Researcher: The target, a DUF1456 domain-containing protein from Colwellia sp. 75C3, has a site where charged side chains, exposed loop backbone and nonpolar groups lie close together. A binder has to make up for the water it displaces from the polar ones.

The target sequence is: MINNDILRRIRTIFDLTDEKIISTFALSQCEISTDQLANFFKEKDDSAYQAIEDVQFSSFLNGLITAKRGPSEGPARENEQELTNNMIFNKVKIALSLKAEEVISILELAELSLDKHELSALFRNVSNKHYKNCSDEVLSAFLKGLKIKSQ

The starting minibinder, of 93 residues, is: MTQEELVKLYAKKLQEKLPDSPNSLEEKEMVADDILDKAEEEGININDPSIFEPALKLAESILKKMSDEYLDQQQVNKLIDEGVKFMKEALNQ

Modeller: All the structures and outcomes here are computed, from predicted complexes assessed at the interface, rather than measured.

Researcher: What do Q74H and Q75L do in the binder's fourth helix?

Modeller: They are predicted to impair binding. Binder Gln74 rests against target Glu80 and Met87, while binder Gln75 hydrogen-bonds to target Arg77. A leucine side chain cannot make that bond, which may matter, but the variant has no reliable placement to inspect.

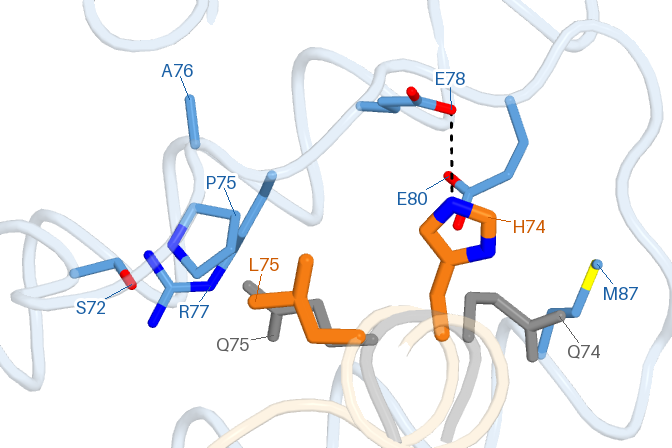
Q74H and Q75L near target Arg77, Glu80 and Met87, with old side chains gray, new ones orange and target residues blue. Here and below, any dashes link polar atoms that lie close in one sampled model; the discussion ignores those that don't recur across predictions.

Researcher: And D34E, in the second helix?

Modeller: It is predicted to bind far more tightly and becomes the baseline. Binder Asp34 forms a salt bridge with target Arg124 and a hydrogen bond with target Asn128. Glutamate gives up that bridge but keeps the bond, lies along target Arg124, Asn125 and Asn128, and hydrogen-bonds to the Asn125 backbone. Its extra methylene probably supplies the reach.

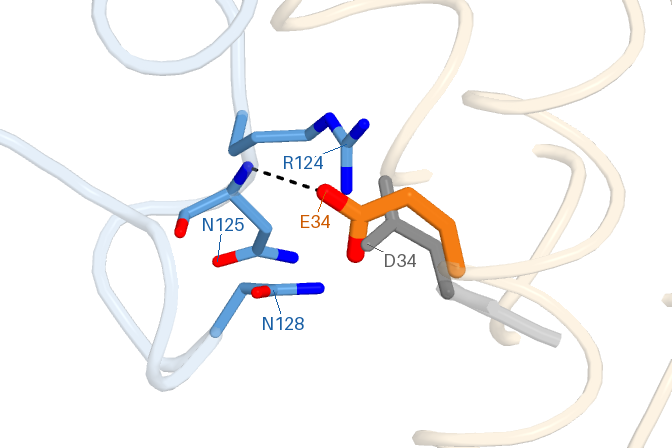
D34E beside target Arg124, Asn125 and Asn128.

Researcher: What about M30F, D33E, E34Y and Q75K?

Modeller: The calculation strongly disfavors them. In the baseline, binder Met30, Asp33 and Glu34 surround target Arg124. Larger side chains may crowd it, and binder Lys75 could repel target Arg77, but without a trustworthy complex these remain guesses.

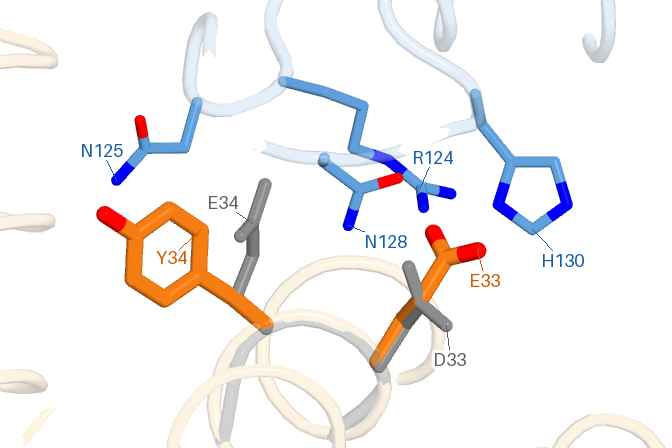
E34Y and D33E laid onto the baseline pose, near target Arg124, Asn125 and Asn128.

Researcher: How do D37T and L71Y fare?

Modeller: That design is predicted to bind much worse, with no dependable orientation. Binder Asp37 only grazes target Ser127 and Asn128, as binder Leu71 does target Arg77 and Ile94. Such faint contacts explain little, though tyrosine may be too bulky for the binder's loop.

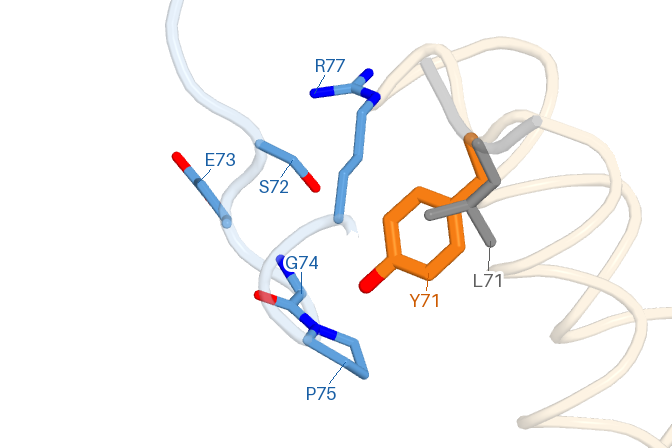
L71Y near target Gly74, Pro75 and Arg77.

Researcher: Suppose that loop takes Y70E and L71E.

Modeller: Binding is predicted to be far weaker. Binder Tyr70 normally lies against target Arg69 and Ser72 and hydrogen-bonds to the Arg69 backbone. The new geometry is uncertain, but glutamates would remove aromatic and aliphatic surface and are costly to dehydrate, even near arginines.

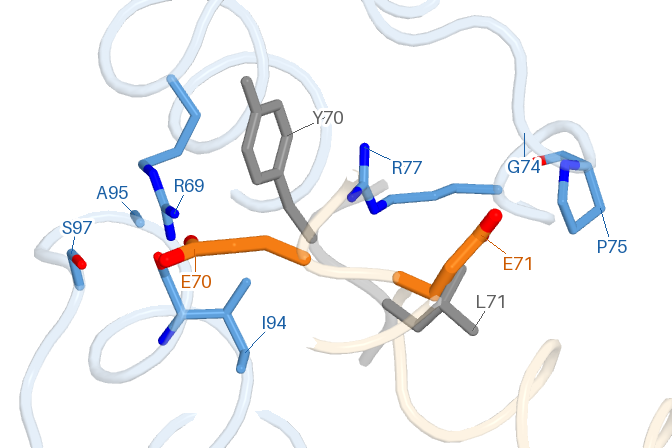
Y70E and L71E overlaid on the baseline pose, with target Arg69, Arg77 and Ile94.

Researcher: What happens with E26K, E69V, D72R and Q73K?

Modeller: They are predicted to impair binding severely, and no convincing arrangement emerges. In the baseline, binder Glu26 pairs with target Lys116, and binder Asp72 with target Arg77 and Lys91. Reversing those charges plausibly turns attraction into repulsion, although the other mutations may contribute.

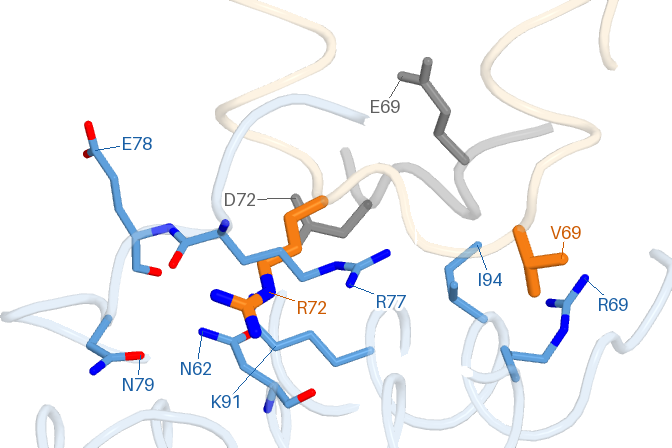
E69V and D72R set onto the baseline pose, near target Arg69, Arg77 and Lys91.

Researcher: And E26Q, D37E, Y70H and K78R?

Modeller: This set is disfavored by the calculation. Binder Gln26 still touches target Lys116 but loses the salt bridge, and binder His70 stays on target Arg69 but leaves Ser72. Binder Arg78 preserves the pairing with target Glu78, while binder Glu37 gains a hydrogen bond to the target's Lys129 backbone. The losses apparently outweigh that gain.

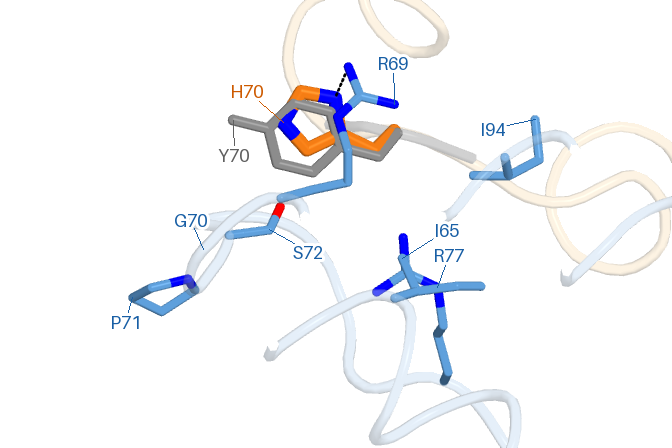
Y70H among target Arg69, Ser72 and Arg77.

Researcher: What about Y70N with Q73H?

Modeller: The pair is predicted to bind far more weakly. Binder His73 adds contact with target Arg124, but binder Asn70 loses tyrosine's contact with target Ser72 and bonds to the target's Arg69 side chain instead of its backbone. Binder Glu26 also loses its salt bridge, and binder Glu69 its bond to target Arg77. A smaller residue at binder position 70 may support the loop less well.

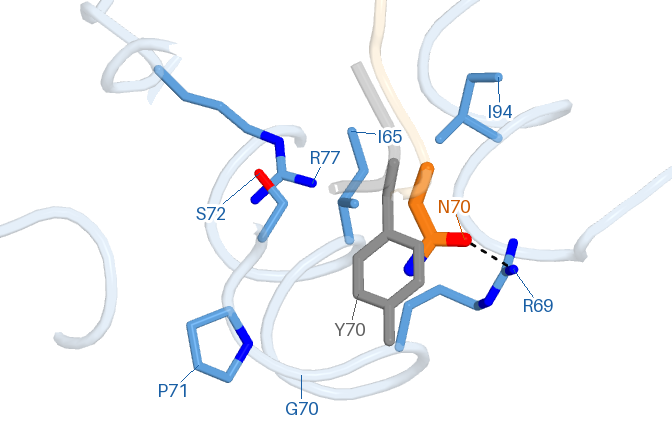
Y70N with target Arg69, Ser72 and Arg77.

Researcher: What does K65M do in the third helix?

Modeller: Predicted binding is essentially unchanged, so the baseline still carries only D34E. Binder Lys65 has no lasting partner, and methionine merely brushes target Pro75. Binder Glu69 gains hydrogen bonds to target Ser72 and Glu73, perhaps offset by binder Tyr70 losing its bond to target Arg69.

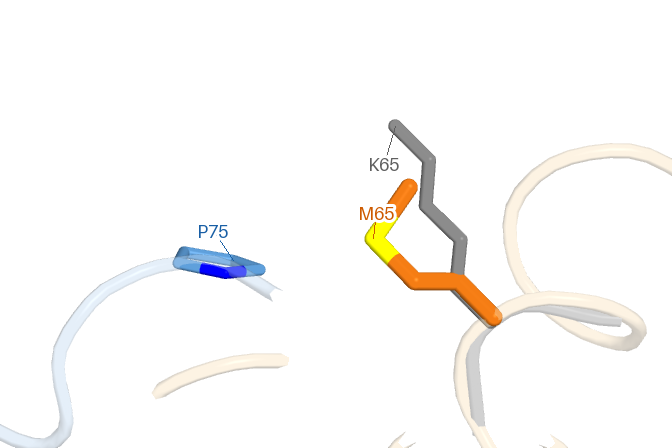
K65M near target Pro75.

Researcher: How about E69F, L71A, Q74E and Q75T?

Modeller: They are heavily disfavored, and the calculation cannot place the binder reliably. Binder Glu69 and Gln75 ordinarily hold the target loop from Gly74 to Arg77. The replacements may disturb that fit, and binder Glu74 would bring an acid beside target Glu80.

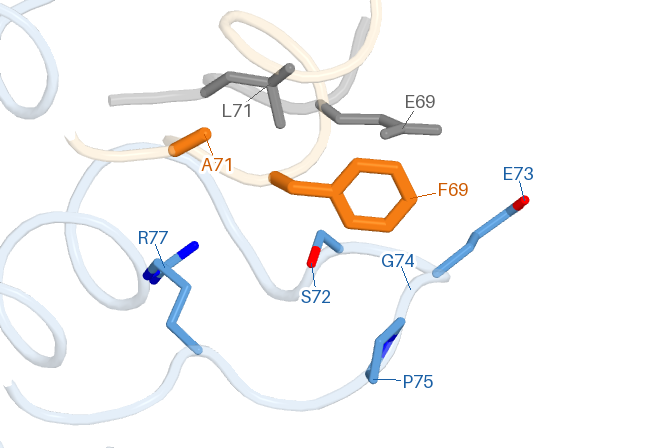
E69F and L71A by target Gly74, Pro75 and Arg77.

Researcher: And M30K, E34Q, D72N and N77Q?

Modeller: This design is predicted to bind much worse, and its contacts are unresolved. Neutralizing binder Asp72 removes its ionic pairing with target Arg77 and Lys91, while lysine at binder position 30 puts positive charge where methionine meets target Arg124. Either could hurt, as could altering the binder's Glu34 and Asn77 against target Asn125.

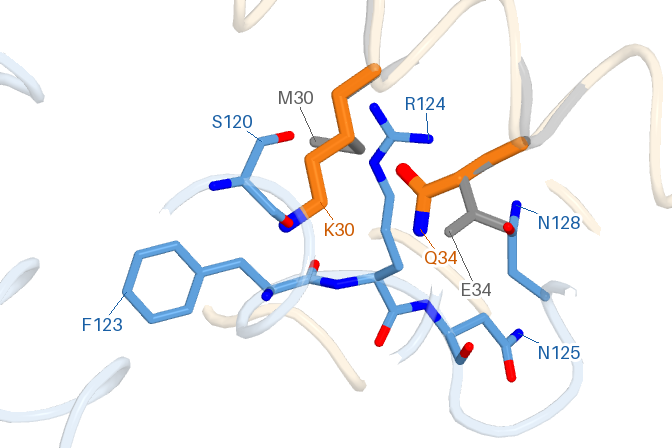
E34Q and M30K superimposed on the baseline pose, near target Arg124, Asn125 and Asn128.

Researcher: What comes of E4D and Q74M?

Modeller: They are predicted to improve binding, and both join the baseline. In the binder's first helix, Glu4 has no stable partner, whereas Asp4 forms a salt bridge with target Lys129 and a hydrogen bond with target His130. Binder Met74 keeps glutamine's contact with target Met87 and trades target Glu80 for Lys91, plausibly a better nonpolar match. Their separate contributions are unknown.

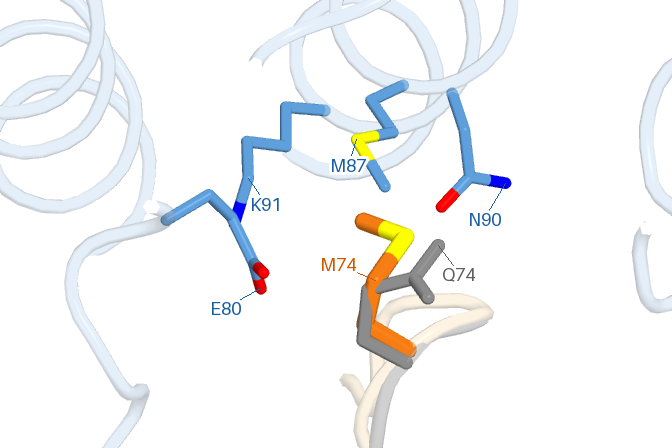
Q74M beside target Glu80, Met87 and Lys91.

Researcher: What about E69D and Q73M?

Modeller: The calculation favors them, and both carry forward. Binder Met73 gives up glutamine's hydrogen bond to the target's Phe123 backbone but nestles among target Asn86, Met87, Asn90 and Phe123, keeping its own backbone bond to Asn90. Binder Asp69 shifts its backbone bond from target Arg77 to Ser72 and also bonds to the target's Gly74 backbone. Fuller packing, the new loop bonds or both could be responsible.

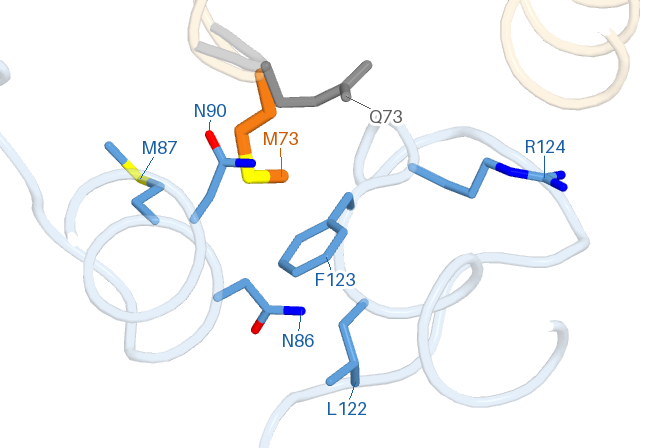
Q73M among target Asn86, Met87, Asn90 and Phe123.

Researcher: And Q3E with D37S?

Modeller: The design is predicted to bind about equally well, so neither is kept. Binder Glu3 turns a glancing contact with target Lys129 into a salt bridge, while binder position 37 stays peripheral. That lysine already has binder Asp4 as a partner, so another acid may add little.

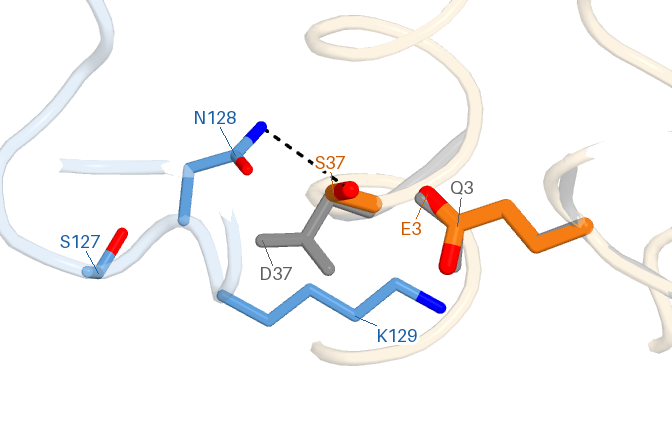
D37S and Q3E near target Ser127, Asn128 and Lys129.

Researcher: How do V7A, N23L, E42L and K57E fare?

Modeller: Together they are predicted to bind better, and all enter the baseline. None of these positions contacts the target steadily, before or after, so direct contacts do not explain it. Elsewhere, binder Glu27 gains a salt bridge with target Lys93, and binder Glu26 and Met30 reach target His117 and Ser120 respectively, while binder Lys78 loses its bridge to target Glu78. The helices may settle differently.

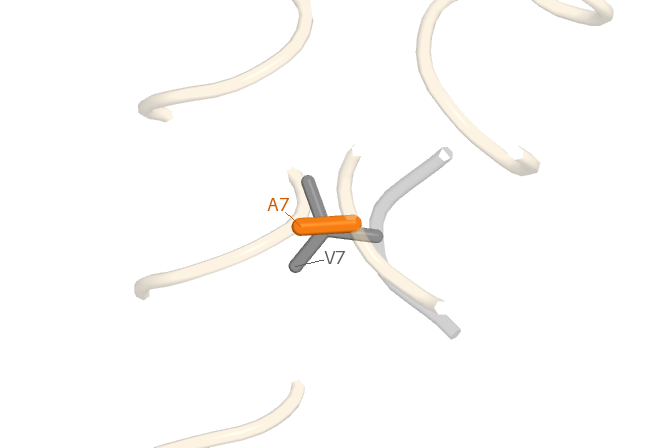
V7A, with no target residue close enough to be drawn.

Researcher: What do E29D and E34R do?

Modeller: They are predicted to impair binding. Binder position 29 goes from skimming target His117 to a salt bridge with target Arg124. However, binder Arg34 touches only target Asn125, losing glutamate's bond to that backbone and its contact with target Arg124 and Asn128. That loss probably dominates.

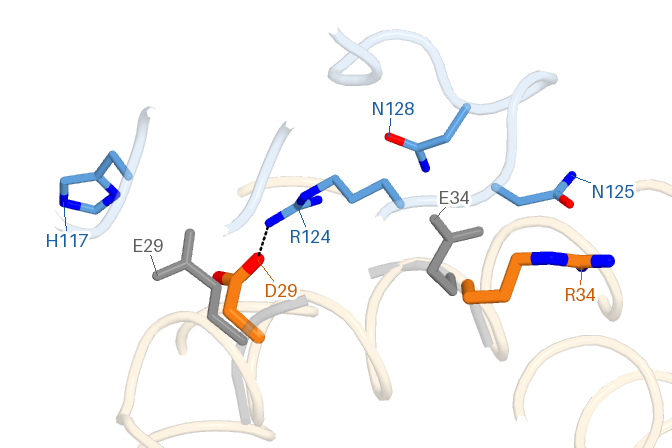
E34R and E29D with target His117, Arg124, Asn125 and Asn128.

Researcher: And E27K with L71H?

Modeller: The design is predicted to bind far more weakly, with no credible bound structure. Binder Glu27 pairs with target Lys93, which lysine would likely repel. Binder Leu71 now sits against target Pro75, a nonpolar contact that histidine may suit less well.

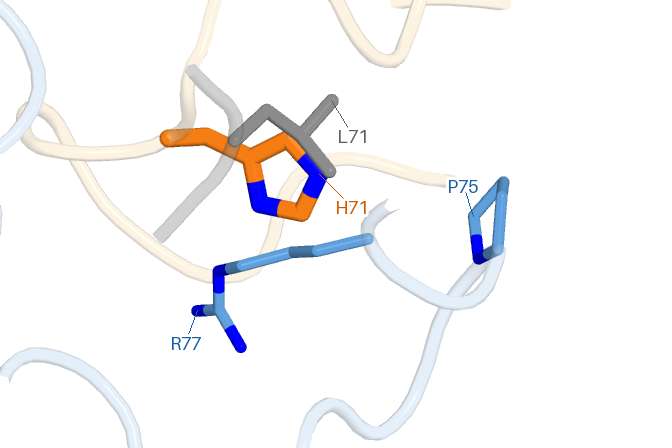
L71H beside target Pro75 and Arg77.

Researcher: Which design comes out best overall?

Modeller: The one carrying E4D, V7A, N23L, D34E, E42L, K57E, E69D, Q73M and Q74M, which is predicted to bind far better than the start, with a confidently modelled interface.

Its sequence is: MTQDELAKLYAKKLQEKLPDSPLSLEEKEMVADEILDKAEELGININDPSIFEPALELAESILKKMSDDYLDMMQVNKLIDEGVKFMKEALNQ

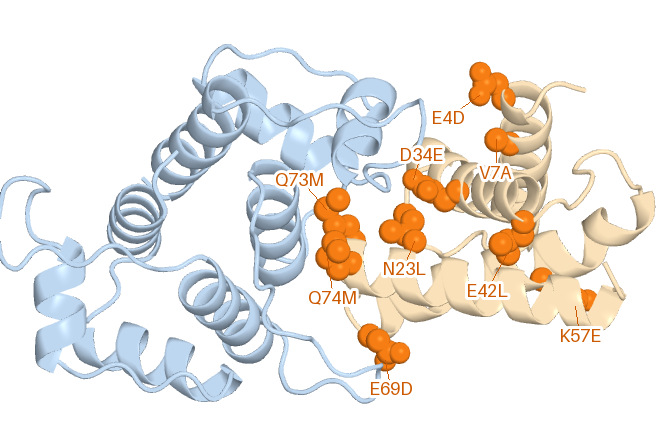
The whole final complex, with the target pale blue, the binder pale orange and side chains that differ from the start as orange spheres.

Researcher: So what does this target want from a binder?

Modeller: The predictions favor well-placed acids. The clearest case is binder Glu34, whose benefit appears in isolation and which reaches the target's Asn125 backbone. Binder Asp4, Glu27 and Asp33 pair with target Lys129, Lys93 and Arg124 respectively, and binder Asp72 with target Arg77 and Lys91.

They also favor flexible nonpolar side chains, with binder Met30, Met73 and Met74 covering the region around target Phe123 and Met87. Along the target stretch from Arg69 to Arg77, the binder's Asp69, Tyr70, Leu71 and Gln75 combine close packing with hydrogen bonds.

Designs that reverse or neutralize the interface acids, shrink binder Tyr70 or replace binder Leu71 or Gln75 are disfavored, though those mutations all come in combinations. An added salt bridge does not ensure better predicted binding, especially when existing packing and backbone hydrogen bonds are lost along the way.